# Reading a minibinder interface, mutant by mutant

The target was a GTP-binding protein from the Asgard group of archaea.

Target sequence: MSKIIAKVVFGGDGGVGKTTLIQRYLTGEFIDTTKITIGVGFYIHQMSYQGEDISLSVWDLGGQEQFKSMGIFDNYLKGAVVAVLMFDLTRALSIKGLETWHNFIDKEADTKIIIVGGKSDLPRDPLITEEIIKEAIKKYDAIRYIETSSANGLGVDLVFNEIARIALGKISDD

Starting minibinder, 82 residues: SPRPPRAIIVDLSEEELREVSRMSDAELEAYARRIVDEQLREQGLPDDPAANEEVFGEFMATAKEIRDIFREYFERQRRRRQ

The site spanned the edge of a target β-sheet, from V40 to Q46, and a neighbouring surface formed by W59 and the helical residues F67, M70 and I72. The binder's first strand paired with that edge through backbone hydrogen bonds, while its third helix lay across the sheet and reached the helical patch.

All structures and outcomes here were predicted by computer, and none was checked by experiment.

## Mutant 1: V55→Y + E65→F

With V55→Y + E65→F, the predicted association with the target deteriorated. Both positions lay on the binder's third helix. Tyrosine rested against target I44 and Q46, as valine had, while phenylalanine kept the contact with target W59 and also reached N75.

On the binder's strand, however, R6 lost its backbone hydrogen bond to target Q46, and D11 its bond to target Y43. The larger rings may have shifted the binder enough to disturb the pairing. The starting design was kept.

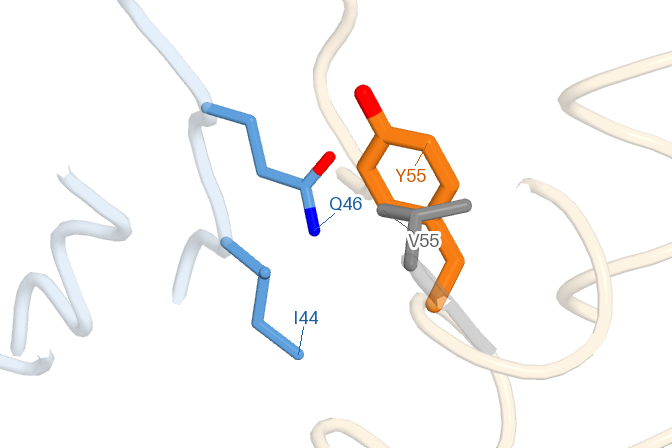
Binder V55→Y beside target I44 and Q46, with the old side chain in gray, the new one in orange and target residues in blue. These views use one predicted model apiece and draw its polar contacts as dashes; the text goes by what most predictions agree on, which may be fewer bonds.

## Mutant 2: D11→H + L12→H

D11→H + L12→H left predicted binding about unchanged. On the binder's strand, D11 had hydrogen-bonded to target Q23 and Y43 but sat near the like charge of target D60. Histidine removed that repulsion, kept only the bond to Y43, and nestled against target T19, G41 and Y43.

Binder H12 preserved leucine's backbone bond to target V40 and its contact with F42. Gains and losses may have cancelled, and neither mutation was adopted from this mutant.

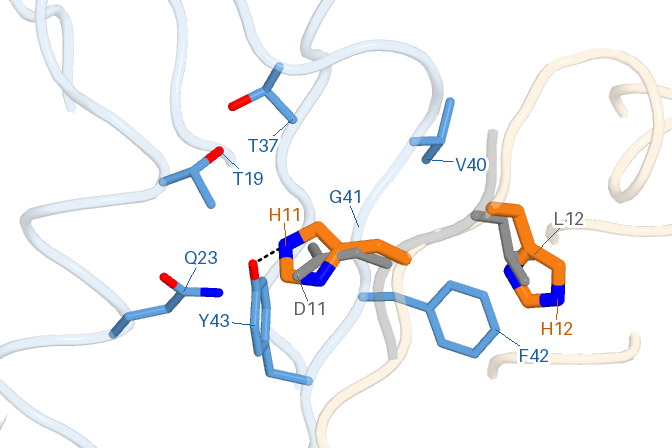
Binder D11→H + L12→H among target T19, Q23, V40, G41, F42 and Y43.

## Mutant 3: L12→F + I69→H + Y73→L

When the binder carried L12→F + I69→H + Y73→L, its computed affinity fell. Binder F12 and L73 kept their predecessors' partners. The clearest change was in the third helix, where I69 had fitted against target W59, I72 and N75. Histidine instead bonded to the backbone of target I72 and touched Y76.

A polar ring may be a poor substitute for aliphatic packing here, although the three mutations could not be judged separately. The starting design remained the best design so far.

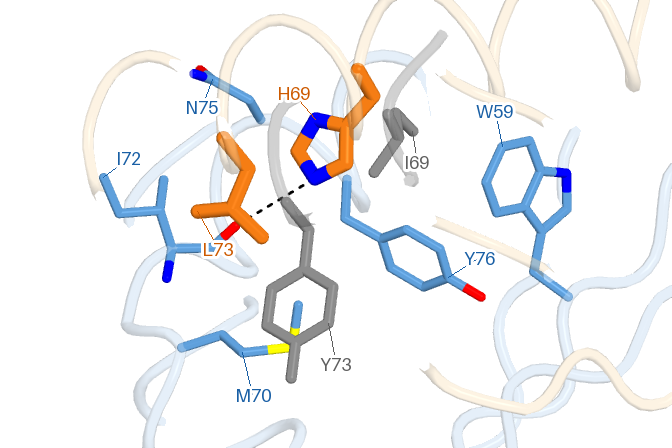
Binder I69→H + Y73→L with target W59, M70, I72, N75 and Y76.

## Mutant 4: E58→Q + E65→R + F70→L

The E58→Q + E65→R + F70→L variant was predicted to bind far more weakly than the best design so far. All three positions lay on the third helix. Binder E58 had formed a salt bridge with target K3 and hydrogen bonds to Q46 and S55. Binder E65 had leaned on target W59, and binder F70 on target F67 and I72.

The mutant could not be placed reliably on the target, so its new contacts were unknown. Removing two acids and adding an arginine near target lysines, while shrinking a hydrophobic side chain, plausibly cost too much at once. It was discarded.

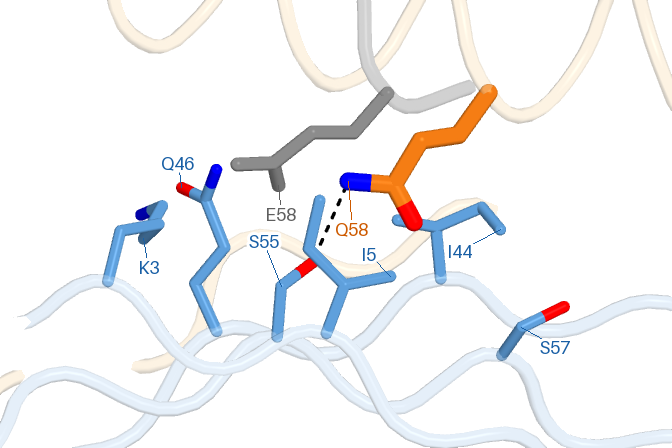
Binder E58→Q with target K3, I44, Q46 and S55.

## Mutant 5: A63→E

The A63→E change seemed to do little to modelled binding. Alanine on the third helix had touched target F42, and glutamate did too, perhaps through the nonpolar stem of its side chain. Elsewhere, binder D11 lost its bond to target Y43 but also moved clear of target D60. Alanine was retained.

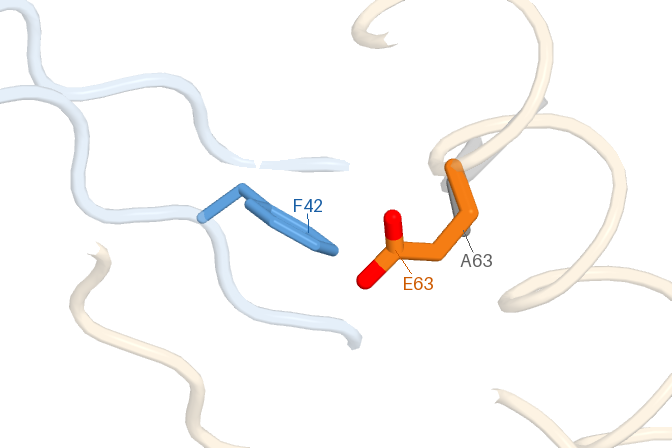
Binder A63→E next to target F42.

## Mutant 6: A7→T

Once the binder underwent A7→T, its complex was predicted to form far more readily. Alanine on the binder's strand had only grazed target I44 and H45. Threonine hydrogen-bonded to target H45 and packed against L26. Binder R6 also gained a backbone hydrogen bond to target Q46, and binder D11 no longer sat close to target D60.

Threonine favors strands and offers both a hydroxyl and a methyl group, which probably suited a spot between a histidine and a leucine. As the only mutation, it could be credited with the gain, and it was carried forward.

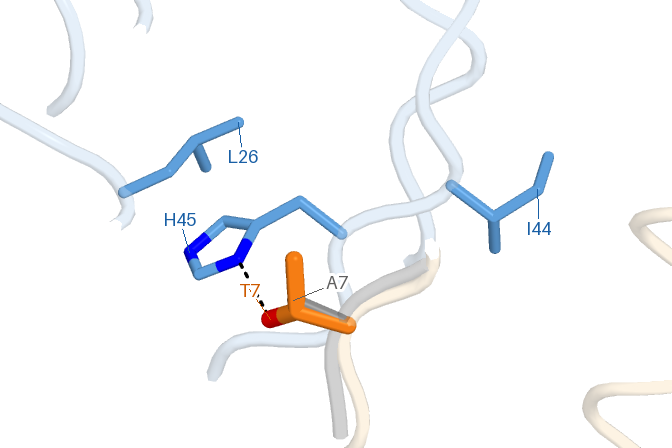
Binder A7→T with target L26, I44 and H45.

## Mutant 7: D11→H + E14→L

With D11→H + E14→L, the modelled association improved. Histidine gave up aspartate's bond to target Q23, kept the one to Y43, and lay against target G41 and Y43. In the binder's first helix, E14 had bonded to target Q66. Leucine instead met target F67, and its backbone paired with that of target I38.

D11→H had brought no net gain in mutant 2, which hinted that the leucine mattered more, but neither was tested alone. Both joined T7 in the best design so far.

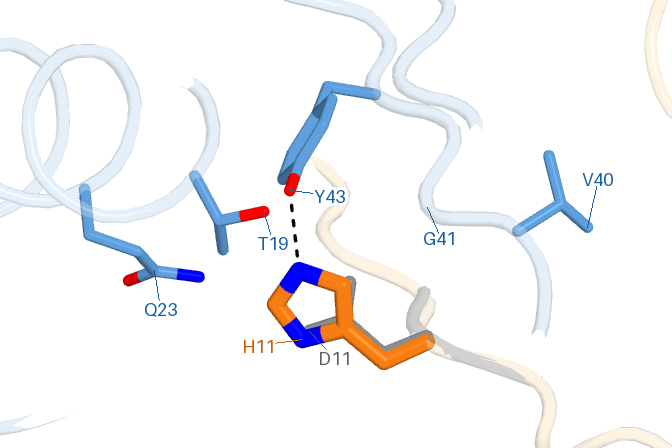
Binder D11→H with target T19, Q23, G41 and Y43.

## Mutant 8: H11→M + V55→M

H11→M + V55→M left computed binding essentially where it was. Binder M11 packed against target Q23 and Y43 without histidine's hydrogen bond, and binder M55 covered target I44 and Q46 as valine had.

The backbone bond from binder L14 to target I38 disappeared, while one from binder L12 to target G39 appeared. This looked like an even exchange, and H11 and V55 stayed.

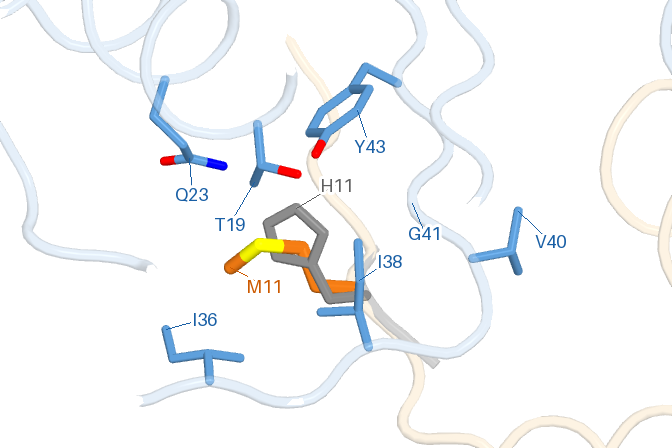
Binder H11→M with target Q23, I38, G41 and Y43.

## Mutant 9: I69→Q

When the binder carried I69→Q, its expected affinity fell. Glutamine still touched target W59 and N75 and added a hydrogen bond to the N75 backbone, but it lost target I72. Nearby on the third helix, F70 parted from target Y76, and Y73 from target F67.

As in mutant 3, a polar residue here gained a hydrogen bond and gave up hydrophobic contact. This single mutation suggested that the packing was worth more, and I69 was kept.

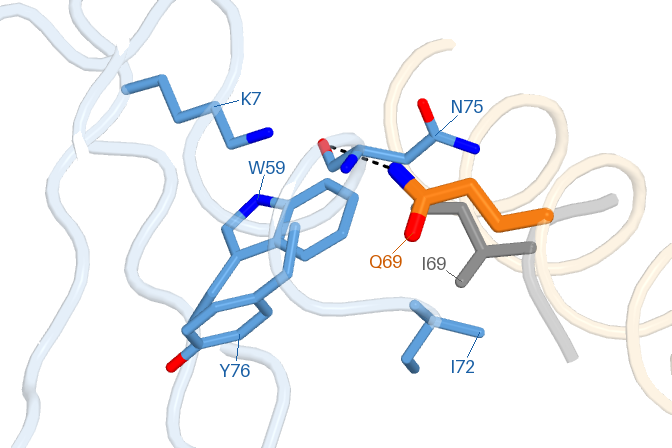
Binder I69→Q with target W59, I72, N75 and Y76.

## Mutant 10: S13→N + Y31→W + F59→M

The S13→N + Y31→W + F59→M variant was predicted to bind more strongly than the best design so far. Binder position 13 only brushed the target before and after. On the second helix, Y31 had made no lasting contact, whereas tryptophan reached target F42. On the third, methionine kept phenylalanine's contacts with target F42 and I44.

Binder I8 and T62 now also packed against target I44, although some strand contacts lapsed, including that of binder L12 with target F42. A flexible methionine and a larger ring may together have fitted this patch better. All three mutations were carried forward, their separate contributions unknown.

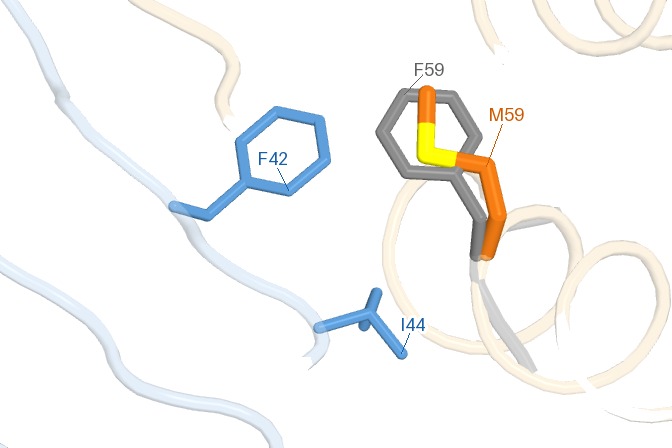
Binder F59→M beside target F42 and I44.

## Mutant 11: M59→I + E65→I

The M59→I + E65→I change seemed to hurt predicted binding. Binder I59 still contacted target F42 and I44. In the best design so far, E65 both lay on target W59 and formed a salt bridge with target K7, and isoleucine preserved only the packing.

The missing charge pair was a likely cause, although two β-branched residues might also have strained the helix. Neither mutation was kept.

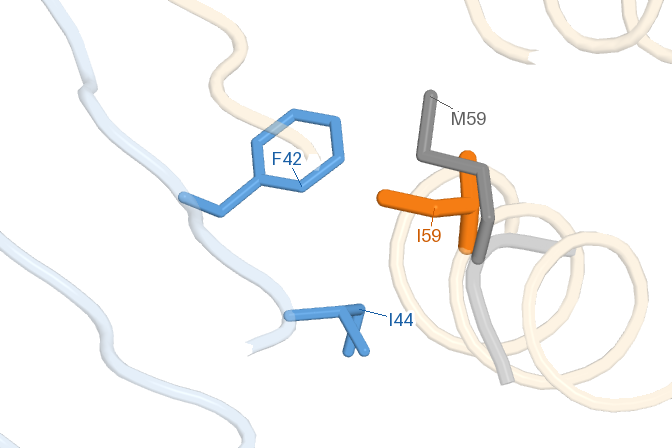
Binder M59→I beside target F42 and I44.

## Mutant 12: E54→D + F70→I

With E54→D + F70→I, the computed association deteriorated. The shorter aspartate held the salt bridge to target K3 but no longer packed against it. Further along the third helix, F70 had sat among target L61, F67, I72 and Y76, whereas isoleucine scarcely reached the surface. Binder L14 also lost its hold on target I38.

An underfilled hydrophobic pocket was the simplest reading, consistent with F70→L in mutant 4, though neither mutant isolated this position. E54 and F70 remained.

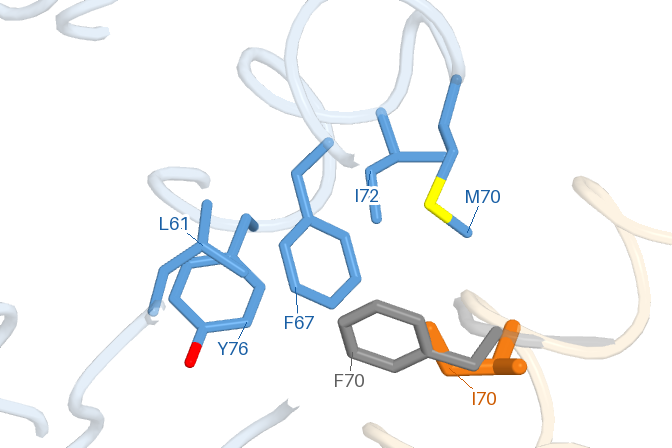
Binder F70→I with target L61, F67, M70, I72 and Y76.

## Mutant 13: I8→V + E65→I

I8→V + E65→I weakened modelled binding. Valine maintained the strand's backbone bond with target I44 but, being a carbon smaller, lost the side-chain contact. Binder V55 and T62 drew away from that residue too.

Binder I65 again touched target W59 with no salt bridge to K7. Either loss could have explained the decline, and both mutations were dropped.

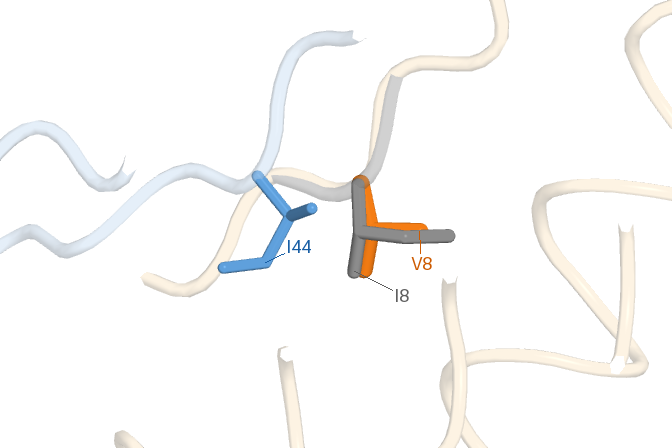
Binder I8→V next to target I44.

## Mutant 14: P5→S

When the binder carried P5→S, its predicted affinity held about steady. Proline, in the loop before the strand, had only skimmed target H45 and Q46. Serine formed a hydrogen bond to the backbone of target Q46.

Such a bond at the rim may merely replace one to water, which would explain the lack of benefit. P5 was retained.

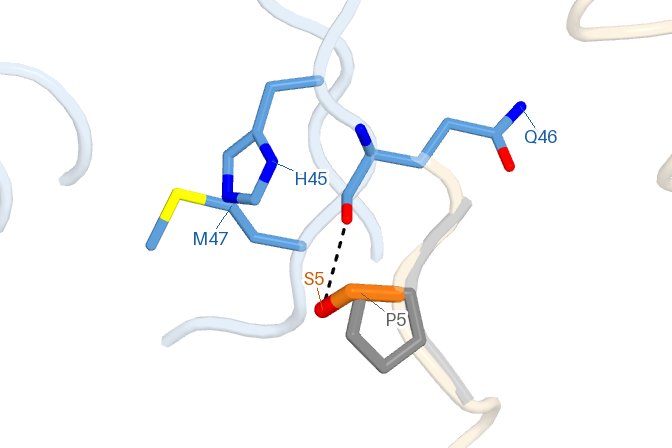
Binder P5→S with target H45, Q46 and M47.

## Mutant 15: L12→H + E65→K + E72→D

The L12→H + E65→K + E72→D variant was expected to bind more weakly than the best design so far. Histidine kept leucine's backbone bond and packing with target V40. On the third helix, K65 still lay on target W59 but could not pair with the positive K7, and the shorter D72 lost glutamate's hydrogen bond to target N75. Binder W31 and M59 also lost contact with target F42 and I44, respectively.

Since L12→H had been tolerated in mutant 2, the helix mutations were the likelier causes. None of the three was kept.

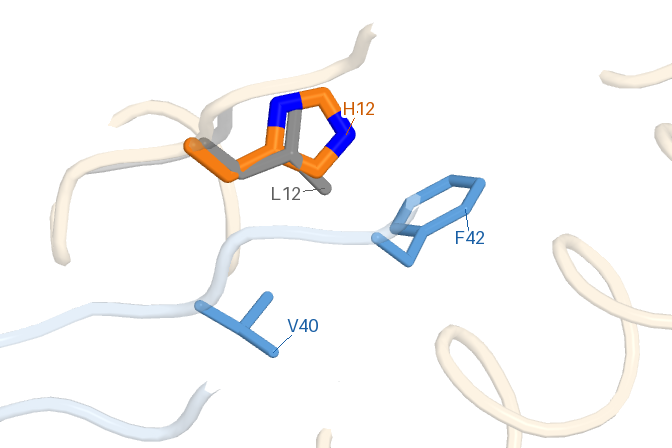
Binder L12→H beside target V40 and F42.

## What the target wanted from a binder

Mutant 10 was the best design overall, carrying A7→T + D11→H + S13→N + E14→L + Y31→W + F59→M. Its interface was modelled with confidence, and it was predicted to bind far better than the start.

Final sequence: SPRPPRTIIVHLNLEELREVSRMSDAELEAWARRIVDEQLREQGLPDDPAANEEVFGEMMATAKEIRDIFREYFERQRRRRQ

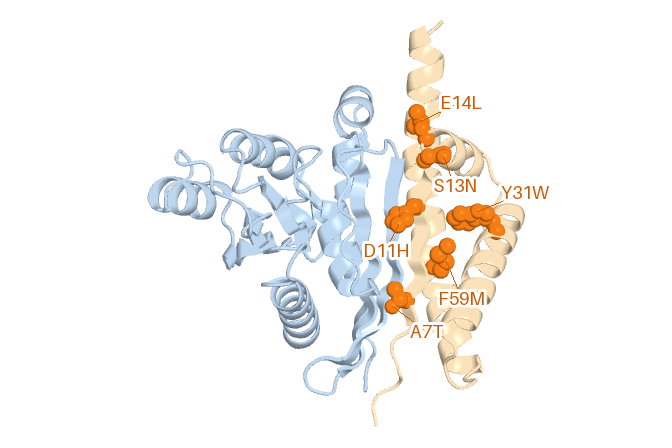
The whole final complex, with the target in pale blue, the binder in pale orange and side chains that differ from the start as orange spheres.

The predictions favored a binder strand paired with the target's sheet through the backbones of R6, I8, V10 and L12, with L14 extending the pairing and touching target F67. The clearest single gain came from threonine at binder position 7, a small side chain able to bond to target H45 while packing on L26. Position 11 appeared to accept either histidine or methionine against target Y43.

They also favored hydrophobic cover for target F42 and I44, supplied by binder I8, W31 and M59, and for the surface around target I72, supplied by an aliphatic I69 and an aromatic F70. Binder glutamates 54, 58 and 65 complemented target K3 and K7. Every mutant that replaced E65 fared worse, although each carried other mutations too.

The changes to avoid, on these predictions, were polar residues at binder position 69 and, less certainly, smaller side chains at 8 and 70 or loss of the acids facing the target's lysines. An added hydrogen bond did not by itself improve predicted binding at the rim, nor did it make up for lost hydrophobic packing.